Minibinder edits against chromosomal protein MC1a

A tryptophan in a proline-rich loop is the most distinctive residue of this site on chromosomal protein MC1a from Methanothrix soehngenii. The site also includes a helix bearing arginine and lysine side chains. All structures and binding outcomes here are computed, not measured.

Target sequence: AETRNFALRDKKGNEIGVFTGKQPRQAALKAANRGHKDIRLRERGTKKVHIFAGERVKVKKPKGAPAWMPNEIWKPKVKKIGVEKLDEI

Starting 84-residue minibinder: NNEEKEEEEDELILLVISFFLKEFAKLSGDRKAAKRLASLFLDWLIRRARRSSADDIRKTLNIIANRVDSPRVRRKIRRVRRKL

Structure prediction before any mutation:
């Protein structure tokens, strides 16, 4: 699958950043890692907006993580809320 | 299954990249420490690099290359790039 670009939208509809991913979830995780909790990602070239709830939680570092990382880290998490279609771009 | 395992590996790589970049930025005034951290990260990444994470990996390699000019680090960057 090819990497896609997703524009992060604020509540007023301004596009305030771009995140990449092969799927909307990957872009949402990047937004959550930046601290966004209300994640609205418009797939560039479309009117489709993917909506996620985002958070960061403190967890034990996952298996396979390098030794130089601390034993506990902040990990982004997202939950798919839905998809909306814009009337106009 | 294979798609879930691939997503977990990609998520691990992204998590480690994010942590590395934050720590790397903190070392902007310490060239020796920055080089050491980059080398450790690259050693880990050589074993984990995947085409499914190629775009994020390439961006990170460019950041390292712009800040650390060392033959050993350049060689490790090339090793990672060959896997992509």
């Amino acid at each position: 699958a090819e990497t896609r670009n997703f524009a992060l939208r604020d509540k007023k509809g301004n596009e305030i950043g771009v995140f990449t991913g092969k799927q909307p979830r990957q872009a949402a995780l990047k937004a959550a890692n930046r601290g966004h909790k209300d994640i609205r990602l418009r797939e560039r070239g479309t009117k489709k907006v993917h909506i996620f709830a985002g958070e960061r939680v403190k967890v034990k570092k996952p298996k396979g993580a390098p030794a130089w990382m601390p034993n506990e880290i902040w990990k982004p998490k997202v939950k798919k809320i839905g998809v909306e279609k814009l009337d106009e771009i | 299954n294979n798609e879930e395992k691939e997503e977990e590996e990609d998520e691990l790589i992204l998590l480690v990249i994010s942590f590395f970049l934050k720590e790397f930025a903190k070392l902007s005034g310490d060239r020796k420490a920055a080089k050491r951290l980059a080398s450790l990260f690259l050693d880990w990444l050589i074993r984990r690099a995947r085409r499914s994470s190629a775009d994020d990996i390439r961006k990170t390699l460019n950041i390292i290359a712009n800040r650390v000019d060392s033959p050993r680090v350049r060689r490790k960057i090339r090793r990672v790039r060959r896997k992509l």

The binder's first helix runs across the target's helix and loop, its second meets the loop around target Trp68, and its third reaches target Thr3 and Lys30. Each trial edits the reference, the best design so far, and is compared with it.

Trial 1. E11D/K22R alters the first helix, where Glu11 forms a salt bridge with target Arg25 and touches Leu29, and Lys22 lies near the like-charged target Arg56. The pair is predicted to boost binding and becomes the reference. Asp11 keeps the bridge but leaves Leu29, and binder Glu7 settles against Arg25. Arg22 hydrogen-bonds to the backbone of target Asn33, while binder Ser18 loses its bond to that residue. The shorter acid may let Glu7 share Arg25.

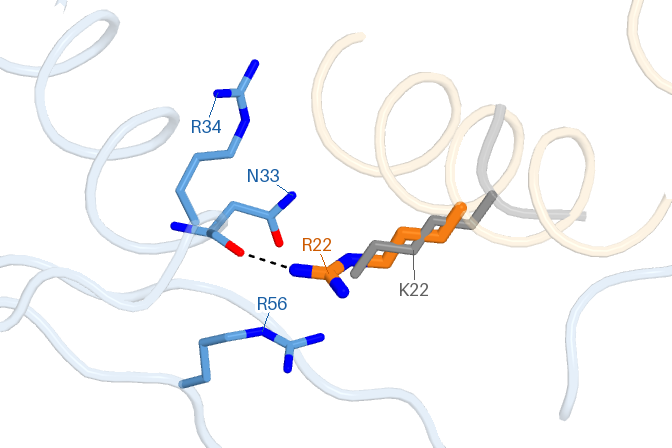
K22R with target Asn33, Arg34 and Arg56, showing the old side chain in gray, the new in orange and target residues in blue. In every panel, a dashed line is a polar contact in that particular model; the text counts only contacts that most of the models share.

Trial 2. D11E/L12F/R22K reverts the residues facing target Arg25 and Asn33 and enlarges Leu12, which rests on target Pro62, Gly64 and Ala65. Predicted binding is weaker. Phe12 touches the same loop residues, but binder Glu7 leaves Arg25 and the Asn33 backbone bond disappears. The reversions could explain this without any harm from phenylalanine.

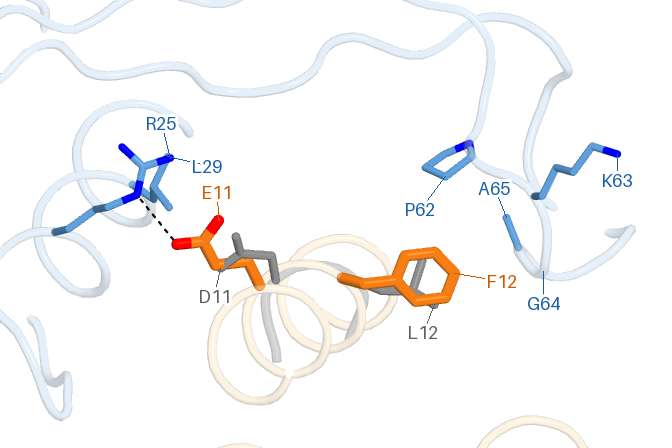
L12F and D11E with target Arg25, Leu29 and Pro62 through Ala65.

Trial 3. D11E/K35R/R47K lengthens the acid paired with target Arg25 and swaps two second-helix residues that lack lasting target contacts. The variant underperforms in silico. Glu11 keeps the bridge, but binder Glu7 again loses Arg25, and Leu12 slips off target Pro62. As the other edits stay off the interface, the longer acid is the likeliest cause.

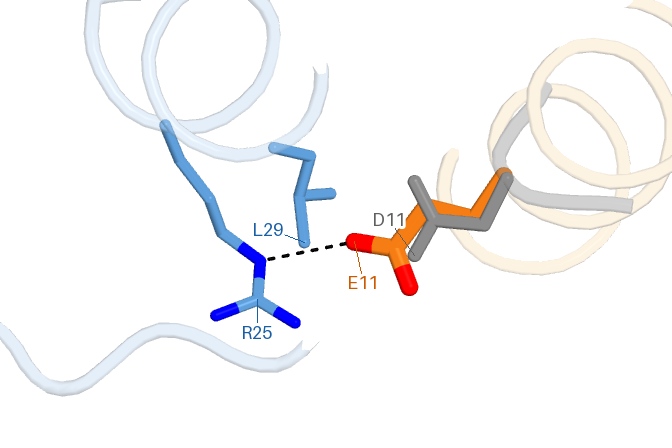
D11E with target Arg25 and Leu29.

Trial 4. E7W/L40M/F41V replaces an acidic partner of target Arg25 and two second-helix residues lying against target Trp68. Predicted binding is far weaker. The model finds no reliable placement for the binder, so the new contacts are unknown. Losing a charge pair while thinning the cover around Trp68 is a plausible cause.

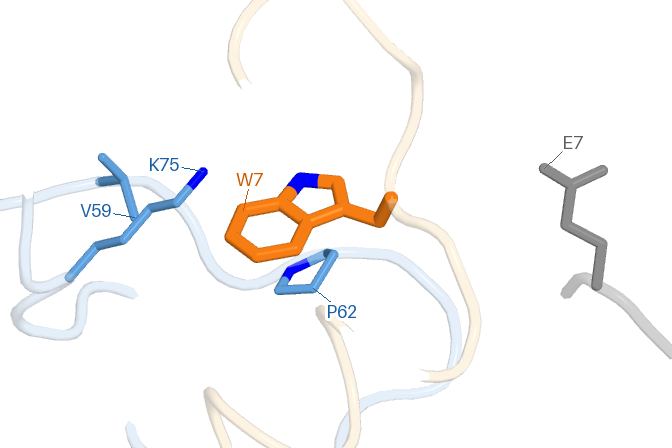
E7W with target Val59, Pro62 and Lys75, the old binder overlaid on the new pose.

Trial 5. S18A/E23R/R51K changes Ser18, which grazes target Asn33, and two residues without stable contacts. Predicted binding is essentially unchanged, and the reference stays. Ala18, Arg23 and Lys51 only brush target Asn33, Pro70 and Lys22, respectively, which suggests that these swaps are peripheral.

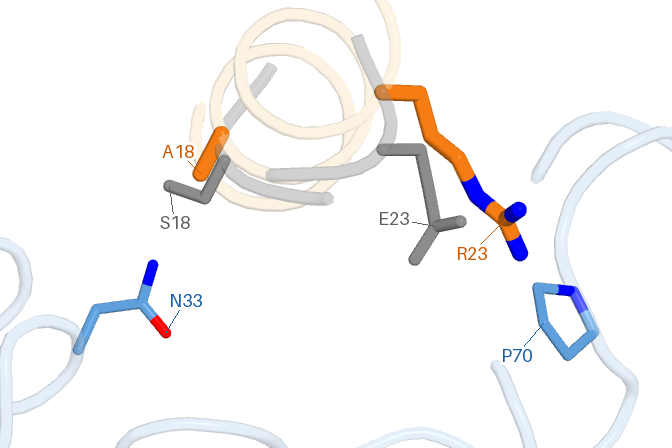
S18A and E23R with target Asn33 and Pro70.

Trial 6. E7Y/L37I exchanges Glu7, paired with target Arg25, and second-helix Leu37, which leans on target Trp68. The edits are predicted to diminish binding greatly. Tyr7 hydrogen-bonds to Arg25, but binder Asp11 loses its salt bridge there, and Ile37 makes no lasting contact. Either the lost charge pairing or the β-branched isoleucine's poorer reach could be responsible.

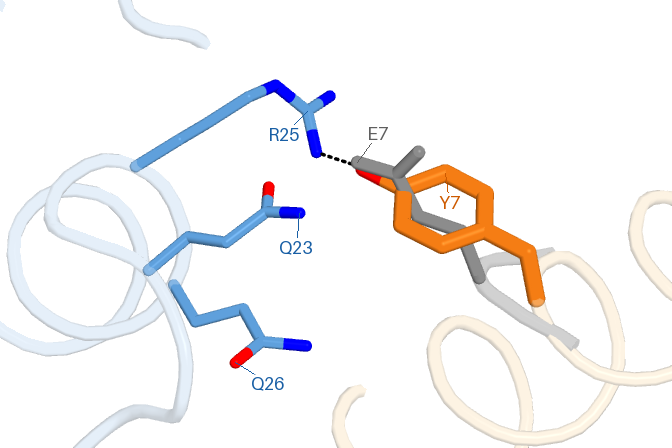
E7Y with target Gln23, Arg25 and Gln26.

Trial 7. D11Y/R22S/D56N puts neutral residues in place of the aspartates bridging to target Arg25 and Lys30 and the arginine bonded to target Asn33. This design underperforms in silico by a wide margin. Its pose is too uncertain to interpret, though removing acids that face a basic helix probably contributes.

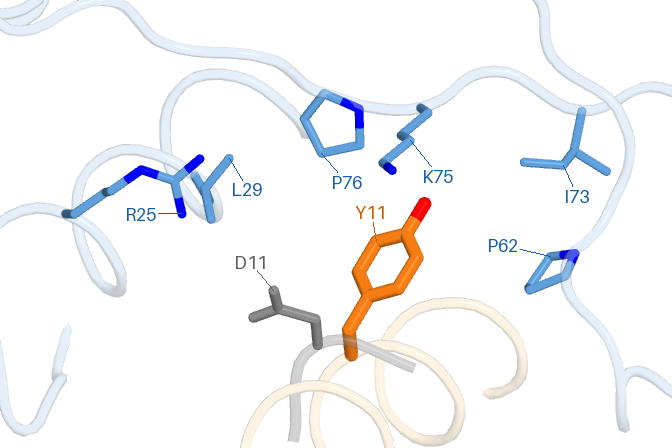
D11Y with target Arg25, Leu29, Pro62, Ile73, Lys75 and Pro76.

Trial 8. E7W/L12Q/L40V changes the binder's contacts with target Arg25, the loop around Pro62, and Trp68, respectively. Much weaker binding is predicted. No dependable pose emerges, and since both charged and nonpolar contacts are altered, no single edit can be blamed.

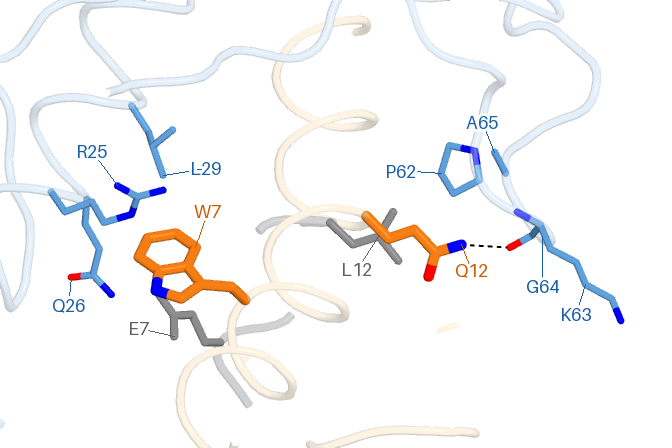
L12Q and E7W with target Arg25, Gln26, Leu29 and Pro62 through Ala65.

Trial 9. S18A/D30S/R48V alters Ser18 beside target Asn33, a loop aspartate with no stable contact, and second-helix Arg48, which lies on target Gly64 and bonds to its backbone. The variant underperforms badly in silico. Val48 loses Gly64, and binder Asp11, Leu12 and Leu14 lose target Arg25, Pro62 and Lys30. S18A is tolerated in trial 5, making R48V the main suspect.

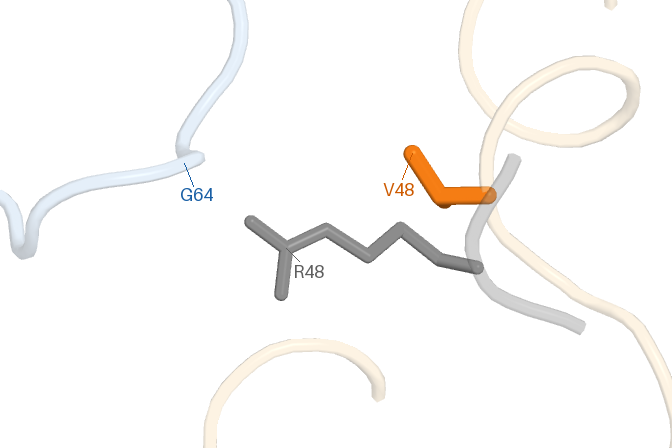
R48V with target Gly64.

Trial 10. E6D/L12N shortens a first-helix acid that has no steady partner and makes Leu12, on target Pro62, Gly64 and Ala65, polar. These edits are predicted to diminish binding. Asn12 retains only Pro62, and binder Arg22 and Ser52 lose hydrogen bonds. A small amide likely covers this loop less well than leucine does.

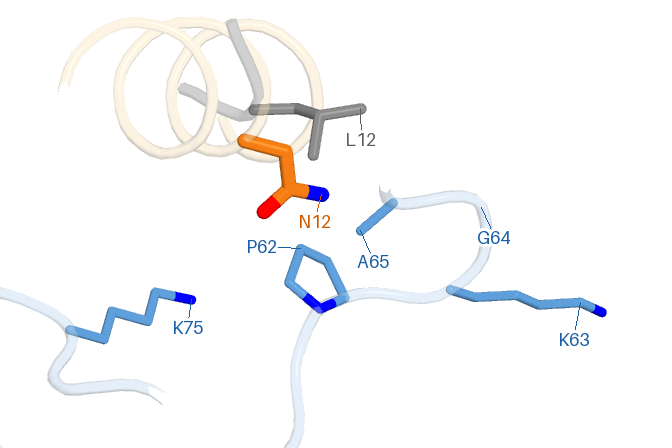
L12N with target Pro62 through Ala65 and Lys75.

Trial 11. D11E/L40W extends the acid at target Arg25 and enlarges Leu40, which touches target Trp68 and makes a backbone hydrogen bond to it. Predicted binding is weaker. Trp40 preserves both interactions, while binder Glu7 loses Arg25 and Leu12 loses target Pro62. The resemblance to trial 3 points toward Glu11.

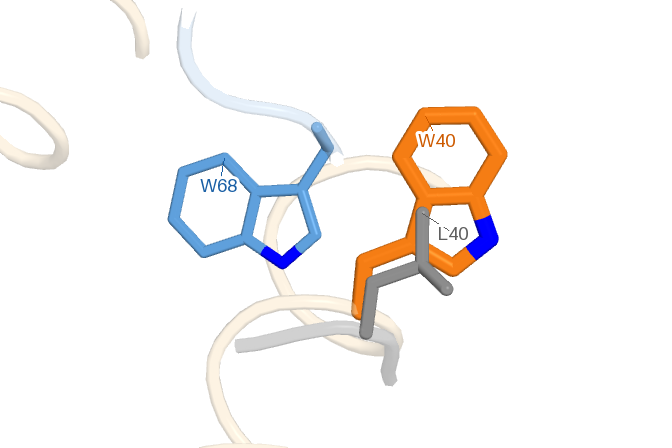
L40W with target Trp68.

Trial 12. R48L/S52E replaces the arginine on target Gly64 and a loop serine that makes a backbone hydrogen bond to target Lys22. The pair is predicted to diminish binding sharply. Neither new residue holds a contact, and binder Glu7 and Asp11 lose target Arg25 as binder Glu4 moves against it. This suggests a shift of the first helix, which either edit might cause.

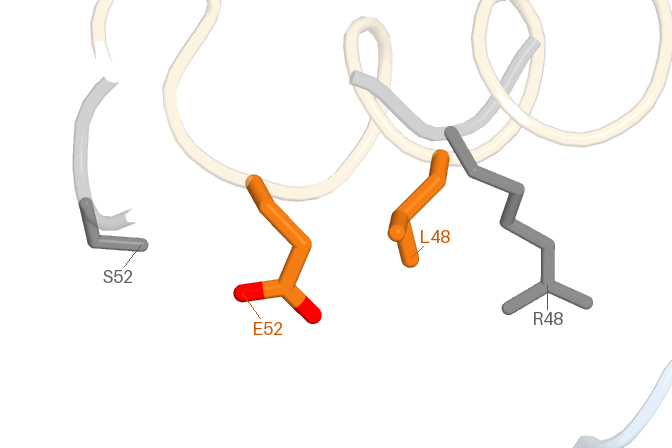
R48L and S52E, the old binder overlaid on the new pose, with no target residue near enough to draw.

Trial 13. R48K/D55H/P71R changes the arginine on target Gly64, third-helix Asp55, which hydrogen-bonds to target Thr3, and a fourth-helix proline off the interface. The design slightly outperforms in silico and becomes the reference. Lys48 only skims Gly64, His55 touches Thr3 without the bond, and Arg71 finds no partner. These contacts do not explain the gain, but they imply that Arg48's hydrogen bond is dispensable.

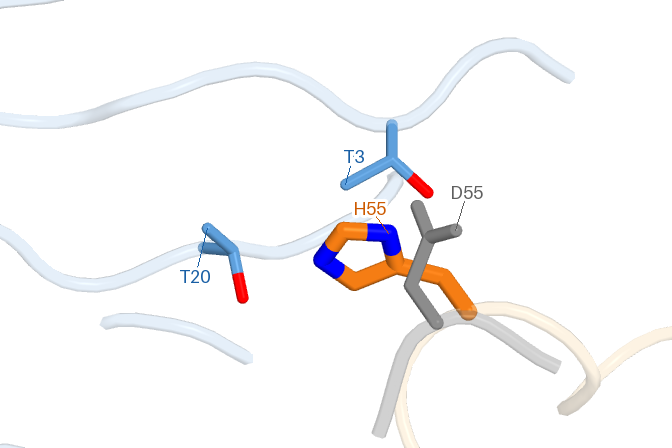
D55H with target Thr3 and Thr20.

Trial 14. S28R/K35A/S53V edits two loop serines and a second-helix lysine, none in sustained contact with the target. Predicted binding is stronger, and all three edits carry forward. The new residues also stay clear of the target, so contacts offer no explanation. An effect on the binder's own fold is possible.

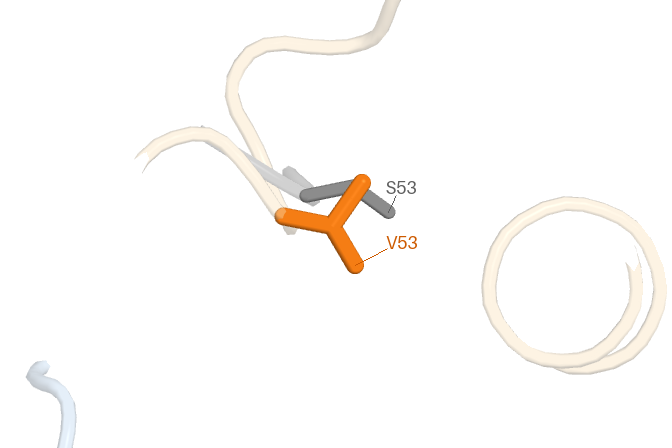
S53V, with no target residue near enough to draw.

Trial 15. R22K/L40K puts lysines in place of Arg22, hydrogen-bonded to target Asn33, and Leu40, against target Trp68. The variant performs about equally in silico and is not kept. The binder's Lys22 lacks the Asn33 bonds, while Lys40 maintains both the backbone bond and the packing at Trp68. Lysine's long hydrocarbon stem may stand in for leucine.

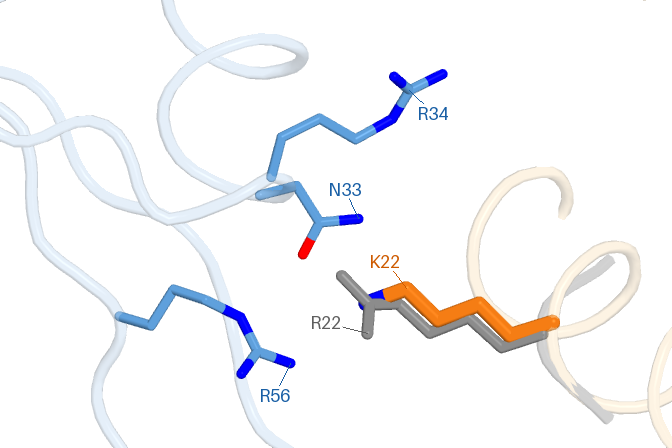
R22K with target Asn33, Arg34 and Arg56.

Trial 16. L12M/S18Q/S52D changes the leucine on the target's Pro62 loop and the serines bonded to target Asn33 and Lys22. Predicted binding is far weaker. Met12 loses target Ala65, Gln18 trades Asn33 for target Lys30, and Asp52 swaps the backbone bond for a salt bridge with target Lys22. The new charge pair apparently cannot offset the other changes, though their separate effects are unknown.

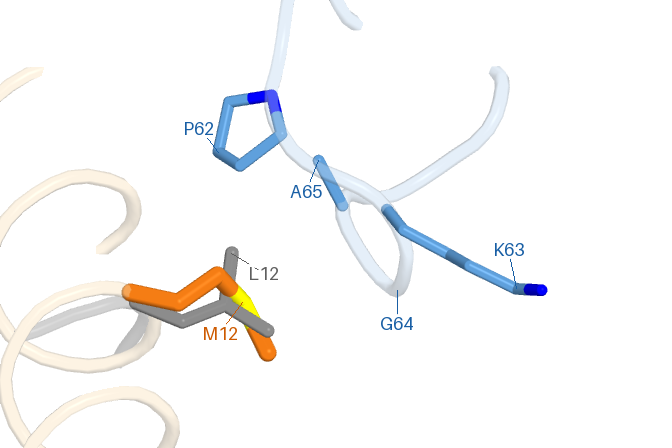
L12M with target Pro62 through Ala65.

The best design comes from trial 14 and carries E11D/K22R/S28R/K35A/R48K/S53V/D55H/P71R. Its predicted binding is far stronger than the starting design's, and its interface is modelled with confidence.

Final sequence: NNEEKEEEEDDLILLVISFFLREFAKLRGDRKAAARLASLFLDWLIRKARRSVAHDIRKTLNIIANRVDSRRVRRKIRRVRRKL

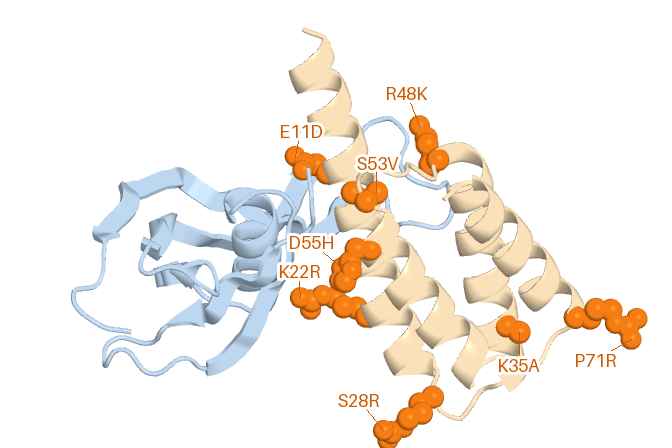
The whole final complex, with the target pale blue, the binder pale orange and side chains that differ from the start as orange spheres.

The predictions favor a binder that wraps the target's loop in nonpolar side chains and meets its basic helix with acids. Binder Val16, Phe19, Leu37, Leu40 and Phe41 surround target Trp68, while Leu12, Leu15 and Trp44 cover the target's stretch from Pro62 to Pro66. Binder Glu7 and the short Asp11 share target Arg25, and Asp56 pairs with target Lys30. At the edges, binder Ser18 and Arg22 bond to target Asn33, and Ser52 to target Lys22. Binder position 48 fares best with a long basic side chain, and positions 22 and 40 appear to accept lysine.

The predictions disfavor aromatics at binder position 7, glutamate or tyrosine at 11, replacements for Leu12, β-branched residues at 37, 40 or 41, nonpolar residues at 48 and acids at 52. Every trial combines edits, so each of these preferences remains an inference.